# Notebook: a three-helix minibinder against a mobile element protein from Marinobacterium

## The surface under the binder

The covered surface of this target, a mobile element protein from Marinobacterium (possibly one domain of it), is a mixed one. Greasy leucine, isoleucine and tyrosine side chains lie among arginines and lysines, and a loop with exposed backbone runs along one edge. The binder is a 68-residue minibinder of three helices, with helices 1 and 3 doing most of the touching. Structures here are computed models, and whether a substitution strengthened, weakened or preserved binding was also computed, not measured.

Target sequence: MQFQINRQLELFRIQEDSHLIYRGDQNVIVLRYLQRRVAARPKQLRNHIRRVYLAIKSRDSEHLTGALIDLILVLHGRGRYLINRMLDQSKPLLQPAHLRLMRQVTDSGNIERLRTLSQGESVLSNGGMPLAVAL

Starting binder: NDDEEFEFFIEAVPLVKIAEKEKKEKEKVSKKRKKKYKKIKKKMIKAFKSGDKAKAVDLALELLALIL

Structure prediction before any mutation:
Amino acid sequence: MQFQINRQLELFRIQEDSHLIYRGDQNVIVLRYLQRRVAARPKQLRNHIRRVYLAIKSRDSEHLTGALIDLILVLHGRGRYLINRMLDQSKPLLQPAHLRLMRQVTDSGNIERLRTLSQGESVLSNGGMPLAVAL
Amino acid sequence: NDDEEFEFFIEAVPLVKIAEKEKKEKEKVSKKRKKKYKKIKKKMIKAFKSGDKAKAVDLALELLALIL
Repeated sequence: MQFQINRQLELFRIQEDSHLIYRGDQNVIVLRYLQRRVAARPKQLRNHIRRVYLAIKSRDSEHLTGALIDLILVLHGRGRYLINRMLDQSKPLLQPAHLRLMRQVTDSGNIERLRTLSQGESVLSNGGMPLAVAL
Repeated sequence: NDDEEFEFFIEAVPLVKIAEKEKKEKEKVSKKRKKKYKKIKKKMIKAFKSGDKAKAVDLALELLALIL
């Protein structure tokens, strides 16, 4: 009971909160919330940034991969320095093949190879699967 | 939709202010990085005030890279 109440309060706080970096300890719940927000409003840059850094903090490699794919796709060739900064920060958590692809796409601006990549936590990729329906 | 995409990227400018507030007291910033940041921020503000929204957004994204 106390856990569920704390979950509801934390989700309410993050909805009200304008902060870019989440500092609480409800990482899994907030990551799922941010993934849903990106799916609903894919062009809200704030939630992409919040999602990436929370995935790094949580050391959630699978979610981080999907979050970076979605950010690169939505920026559509813009924000090269920001993406490369995030890739540098993500390096220990990413598969080398994914890291190389994301850098190549970011540096060239040619997002077509990334747009069709299948990855389970991405919500914007054409080859991605939706997040589990239970959400 | 070009207008919708443009509004999305405009959010990047106010996000710089939010990121500054969250980061400036937690991380030690090199003097070289601080000089680069000031130069780009001045350019971003100038572009924003002159109505060059695309340039202001690109510079804001670059500033975010230096903060985050």

In the starting model, binder F8 and F9 on helix 1 covered target K43, Q44, L45, V74, L75 and R78. Further along helix 1, L15 lay against target L45 and R46, and E22 reached the target's H19–I21 loop. On helix 3, binder D58 paired with target R78, while L61, E62, L64 and A65 ran along target L75 to L82. The C-terminal L68 sat by target I49 and Y53. This design was the first incumbent, and each candidate below was built on the incumbent of its moment.

## The R78 and L45 region

The first candidate carried E5L, near the start of helix 1. The glutamate made only a marginal contact with target K43. Bottom line on E5L: poorer predicted binding, by a plain margin, so the incumbent stayed. The new leucine lay against target R78, and L61 also touched that arginine, but F9 lost its contact there and E11 lost its salt bridge with target R46. A likely reason is the loss of a negative charge from a neighborhood rich in positive ones.

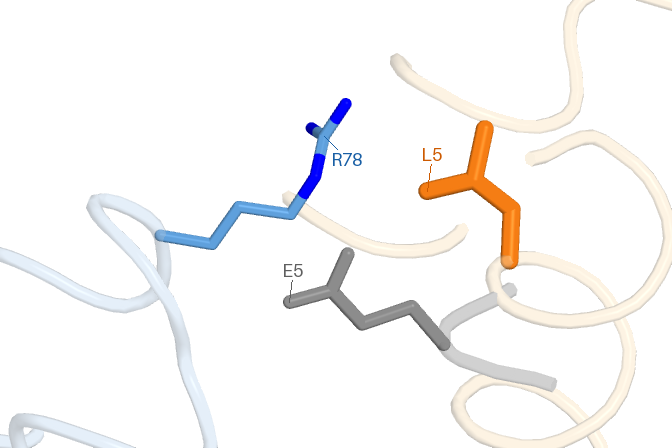
Close-up of E5L near target R78, with the old side chain in gray, the new one in orange and the target in blue. Each close-up shows one of several predicted models, with close polar atoms joined by dashes; only those that persist from model to model count as bonds in the text.

The next substitution, D58L, was on helix 3, where the aspartate formed a salt bridge with target R78. Under D58L, predicted affinity for the target went down, and by a large amount; the incumbent was kept. The leucine still rested against R78, and binder E5 picked up a salt bridge with that arginine, yet this did not rescue the candidate. Leucine can touch an arginine but cannot answer its charge, which probably explains at least part of the loss.

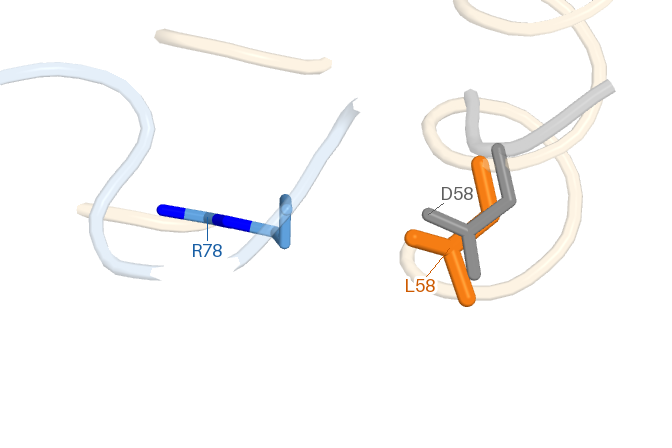
Close-up of D58L beside target R78.

Two substitutions then came together, E11Q on helix 1 and L61F on helix 3. E11 had bonded through its side chain to the backbone of target L45 and paired with target R46; L61 had sat against target L75 and G79. It was E11Q with L61F that was being evaluated, and the resulting binder was predicted to be plainly tighter than the running best. It became the incumbent.

Q11 gave up the salt bridge but bonded to the backbone of both K43 and L45, and F61 spread over L45, L75, G79 and L82. Binder E4 now paired with target R78, while D58 no longer did. The larger ring probably buried more greasy surface, though the pair was never split, so neither change can claim the gain.

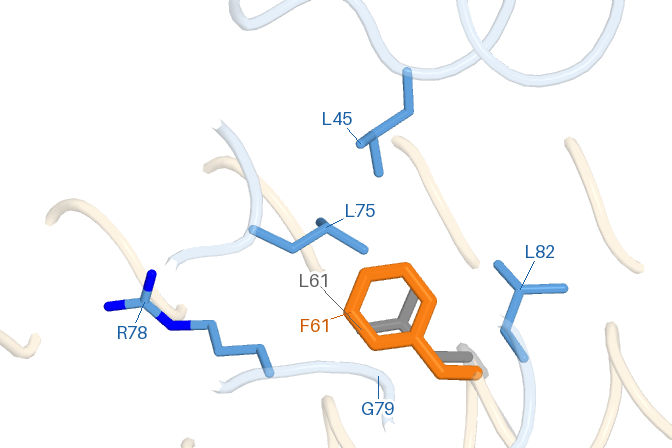
Close-up of L61F among target L45, L75, R78, G79 and L82.

## The H19–R23 loop and the Y53 end

Another double candidate combined E22R on helix 1 with L64F on helix 3. E22 rested on target H19 and L20 and bonded to the backbone of L20; L64 covered target L82. Bottom line on E22R with L64F: much poorer predicted binding, and the incumbent stood. The model gave no trustworthy placement for the binder, so new contacts cannot be described. Arginine would bring positive charge close to target R23, a plausible problem, but the two effects cannot be separated here.

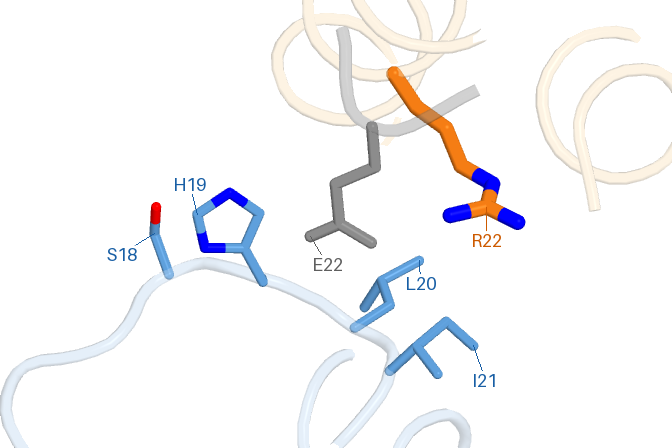
Close-up of E22R by target S18, H19, L20 and I21.

L68E changed the C-terminal loop. L68 had lain against target Y53, while its backbone hydrogen-bonded to target R85 and Q89. Under L68E, predicted affinity fell sharply, and the substitution was not carried forward. Again no reliable pose emerged. The backbone bonds do not depend directly on the side chain, so the likelier trouble is a charged group where a greasy one had met the tyrosine.

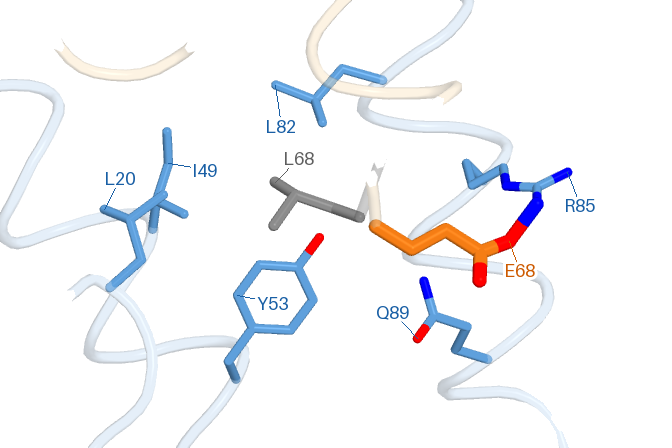
Close-up of L68E with target L20, I49, Y53, L82, R85 and Q89.

K26E addressed an apparent flaw on helix 1: binder K26 sat against target R23, positive beside positive. It was K26E that was being evaluated, and the resulting binder was predicted to be far looser than the running best, which therefore remained. The new glutamate did form a salt bridge with R23, just as simple charge matching would suggest. The contacts do not explain the result, and it is a reminder that one attractive pair does not settle the whole complex.

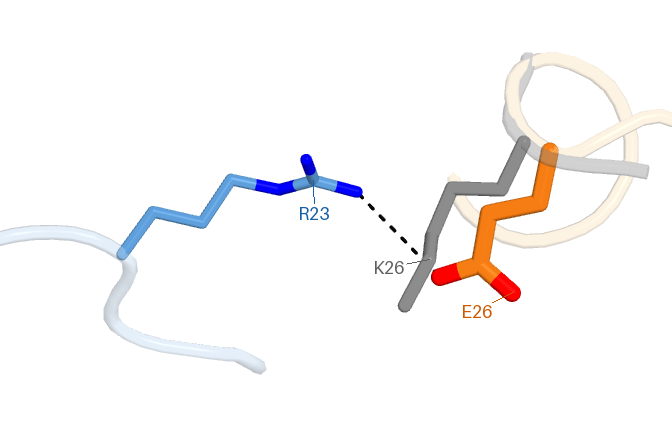
Close-up of K26E beside target R23.

## Helix 1 and helix 3 across K43 to L82

At the start of helix 1, the candidate E4Y replaced a glutamate that bridged target K43 and R78 and also lay against R78. Bottom line on E4Y: plainly poorer binding, as predicted, with the incumbent unchanged. Y4 touched target K43 and H76 and bonded to the backbone of V74, and D58 regained its salt bridge with R78. Against that, F8 lost contact with R78, and A65 with R85. Tyrosine found partners, but it lacks the negative charge that had served two basic residues, the probable cost.

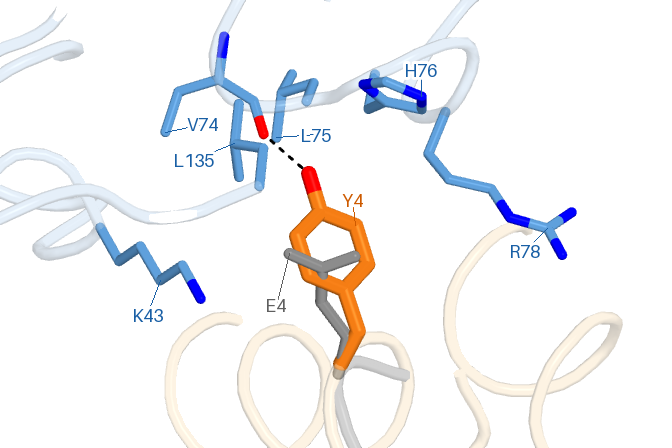
Close-up of E4Y with target K43, V74, L75, H76, R78 and L135.

L15W and E22A were tried together on helix 1. L15 covered target L45 and R46, and E22 held the H19–L20 edge with its side-chain bond to the L20 backbone. Under L15W with E22A, predicted affinity dropped a long way, and neither substitution was kept. The modelled pose was not dependable enough to read contacts from. Alanine is too short to replace what glutamate did, and tryptophan is much bulkier than leucine; either could be responsible, or both.

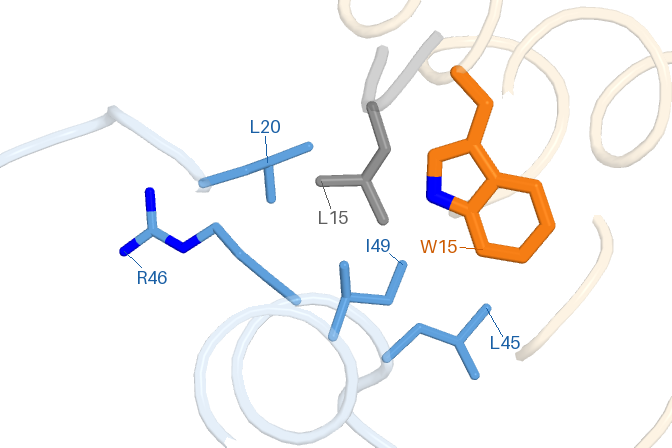
Close-up of L15W near target L20, L45, R46 and I49.

L64K tested the middle of helix 3 alone. The leucine there rested against target L82, one greasy side chain on another. It was L64K that was being evaluated, and by prediction the binder was much looser than the running best, so the incumbent held. No convincing placement was obtained. The simplest inference is that a lysine's charge is poorly matched to a leucine neighbor.

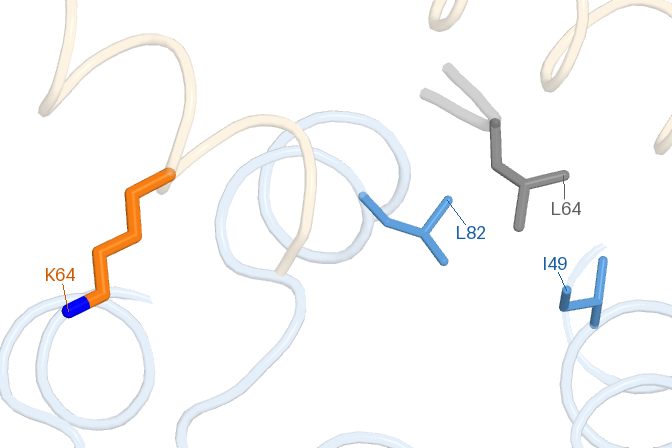
Close-up of L64K by target I49 and L82.

L15D returned to position 15, this time as a lone substitution in place of the leucine over target L45 and R46. Bottom line on L15D: far poorer predicted binding, and no change of incumbent. The new contacts could not be read with any confidence. Although R46 might have welcomed an acid, aspartate is short and charged and offers little to L45, which is probably what mattered more.

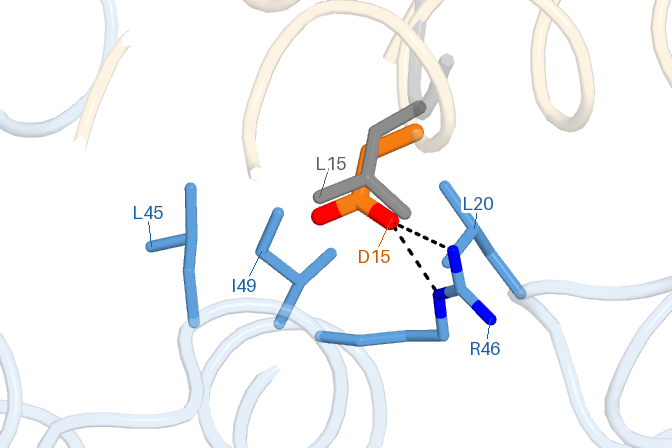
Close-up of L15D near target L20, L45, R46 and I49.

N1W changed the loose N-terminal end, where the asparagine only grazed target R78. Under N1W, affinity for the target was predicted to go down steeply, and the asparagine was retained. The tryptophan did not settle against any part of the target. The contacts offer no explanation for so large a loss from so peripheral a position.

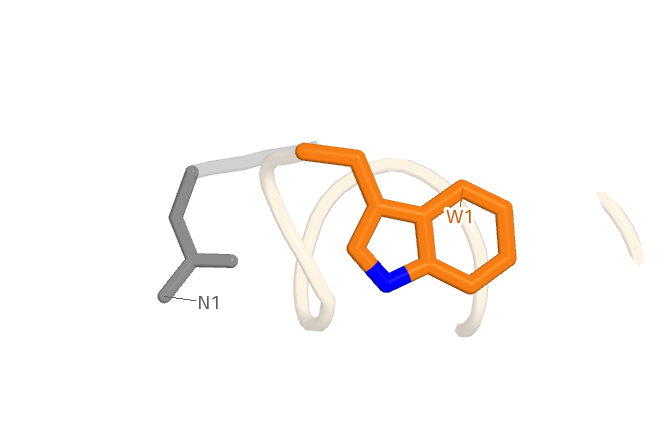
Close-up of N1W, with no target residue close enough to be drawn.

## Back to the loop edge and the Q11 contact

E22Q asked a narrower question on helix 1, since glutamine nearly matches glutamate in size but has no charge. The glutamate touched target H19 and L20 and bonded to the backbone of L20. It was E22Q that was being evaluated, and the resulting binder was predicted to be plainly looser than the running best, so E22 stayed. Q22 touched H19 and I21 and bonded to the backbone of L20 and I21, a set of contacts at least as full. That leaves the missing negative charge as the likeliest reason.

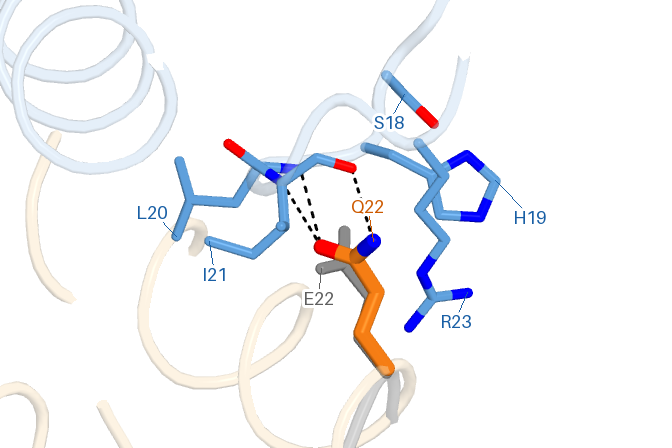
Close-up of E22Q along target S18, H19, L20, I21 and R23.

Q11Y and A65Y placed two tyrosines at once. Q11 bonded to the backbone of target K43 and L45 and covered L45, while A65 on helix 3 nestled against target Y81, L82 and R85. Bottom line on Q11Y with A65Y: binding predicted to be far poorer, and the incumbent kept its place. The model proposed no pose worth interpreting. Crowding is a reasonable suspicion, particularly where alanine had been, but the pair does not show which tyrosine did the harm.

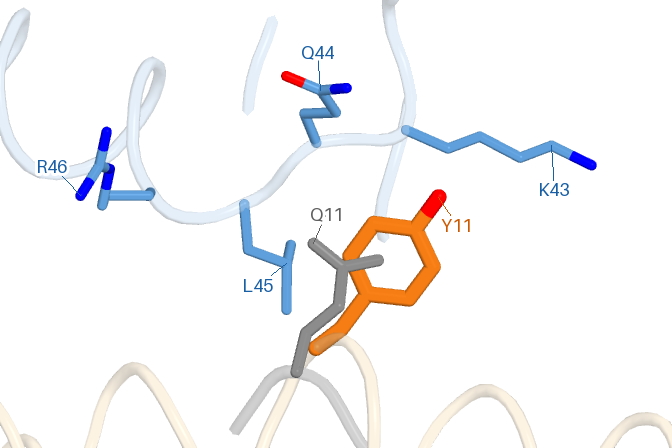
Close-up of Q11Y with target K43, Q44, L45 and R46.

## Helix 3 from R78 to R85

D58E kept the charge and lengthened the side chain. In the incumbent, D58 had only slight contact with target R78 and G79. Under D58E, predicted affinity went up by a plain margin, and the candidate became the new incumbent. E58 lay against R78 and bonded to the backbone of G79, although K26 lost its contact with R23 and A65 its contact with L82. The extra length probably let the acid reach what aspartate could not.

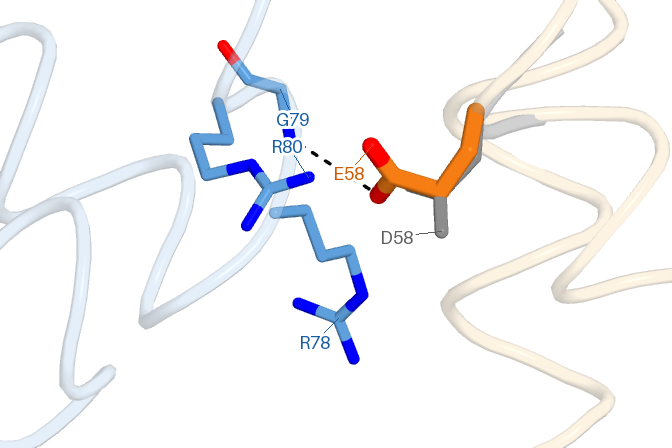
Close-up of D58E with target R78, G79 and R80.

F61Y added a single hydroxyl to the ring that covered target L45, L75, G79 and L82. It was F61Y that was being evaluated, and the resulting binder was predicted to be much looser than the running best; F61 remained. Y61 kept L75, G79 and L82 but lost L45, and E4, F8 and E58 all lost contact with R78. A polar group in such greasy surroundings is the likely cause.

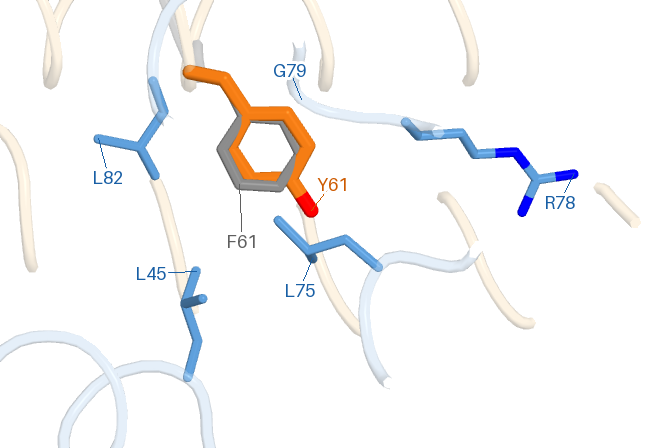
Close-up of F61Y among target L45, L75, R78, G79 and L82.

E62L replaced an acid that lay against target Y81. Bottom line on E62L: improved predicted binding, by a plain margin, and the substitution was carried forward. L62 still met Y81, while A65 regained L82 and its backbone bonded to R85. A greasy side chain probably suits the tyrosine ring better than a charged one.

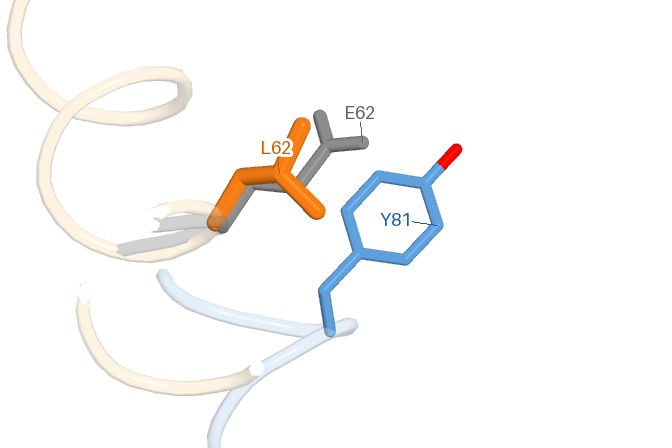
Close-up of E62L beside target Y81.

The best design overall therefore carried E11Q, L61F, D58E and E62L, and was predicted to bind far better than the starting binder.

Final binder: NDDEEFEFFIQAVPLVKIAEKEKKEKEKVSKKRKKKYKKIKKKMIKAFKSGDKAKAVELAFLLLALIL

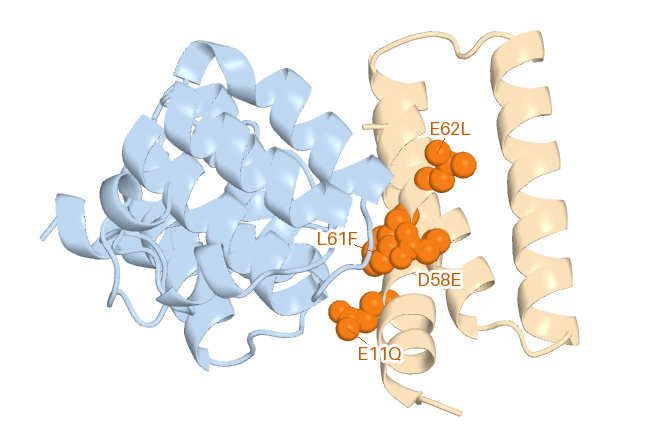
The whole final complex, with the target in pale blue, the binder in pale orange and the side chains that differ from the start as orange spheres.

## What this target wants from a binder

The predictions favor a greasy center with acids around it. Phenylalanine at binder position 61 should fill the space among target L45, L75, G79 and L82, without a hydroxyl. Leucines belong at 15, against L45 and R46; at 64, against L82; at 62, against Y81; and at 68, by Y53. Charged replacements at 15, 64 and 68 all fared far worse.

Near target K43 and R78, the predictions favor glutamate at binder positions 4, 5 and 58, with the longer acid preferred over aspartate at 58. Glutamate also suits position 22, beside the H19–I21 loop, where even the close mimic glutamine lost ground.

Some advice is less certain. Glutamine at 11 reaches the backbone of K43 and L45, but it arrived together with F61. Alanine at 65 fits closely, yet its only replacement was tested alongside another. Lysine at 26 and asparagine at 1 are best left alone, for reasons the contacts do not reveal. What to avoid is charge against the leucines, lost acids near the basic residues, and trust in a single new contact as proof of a better binder.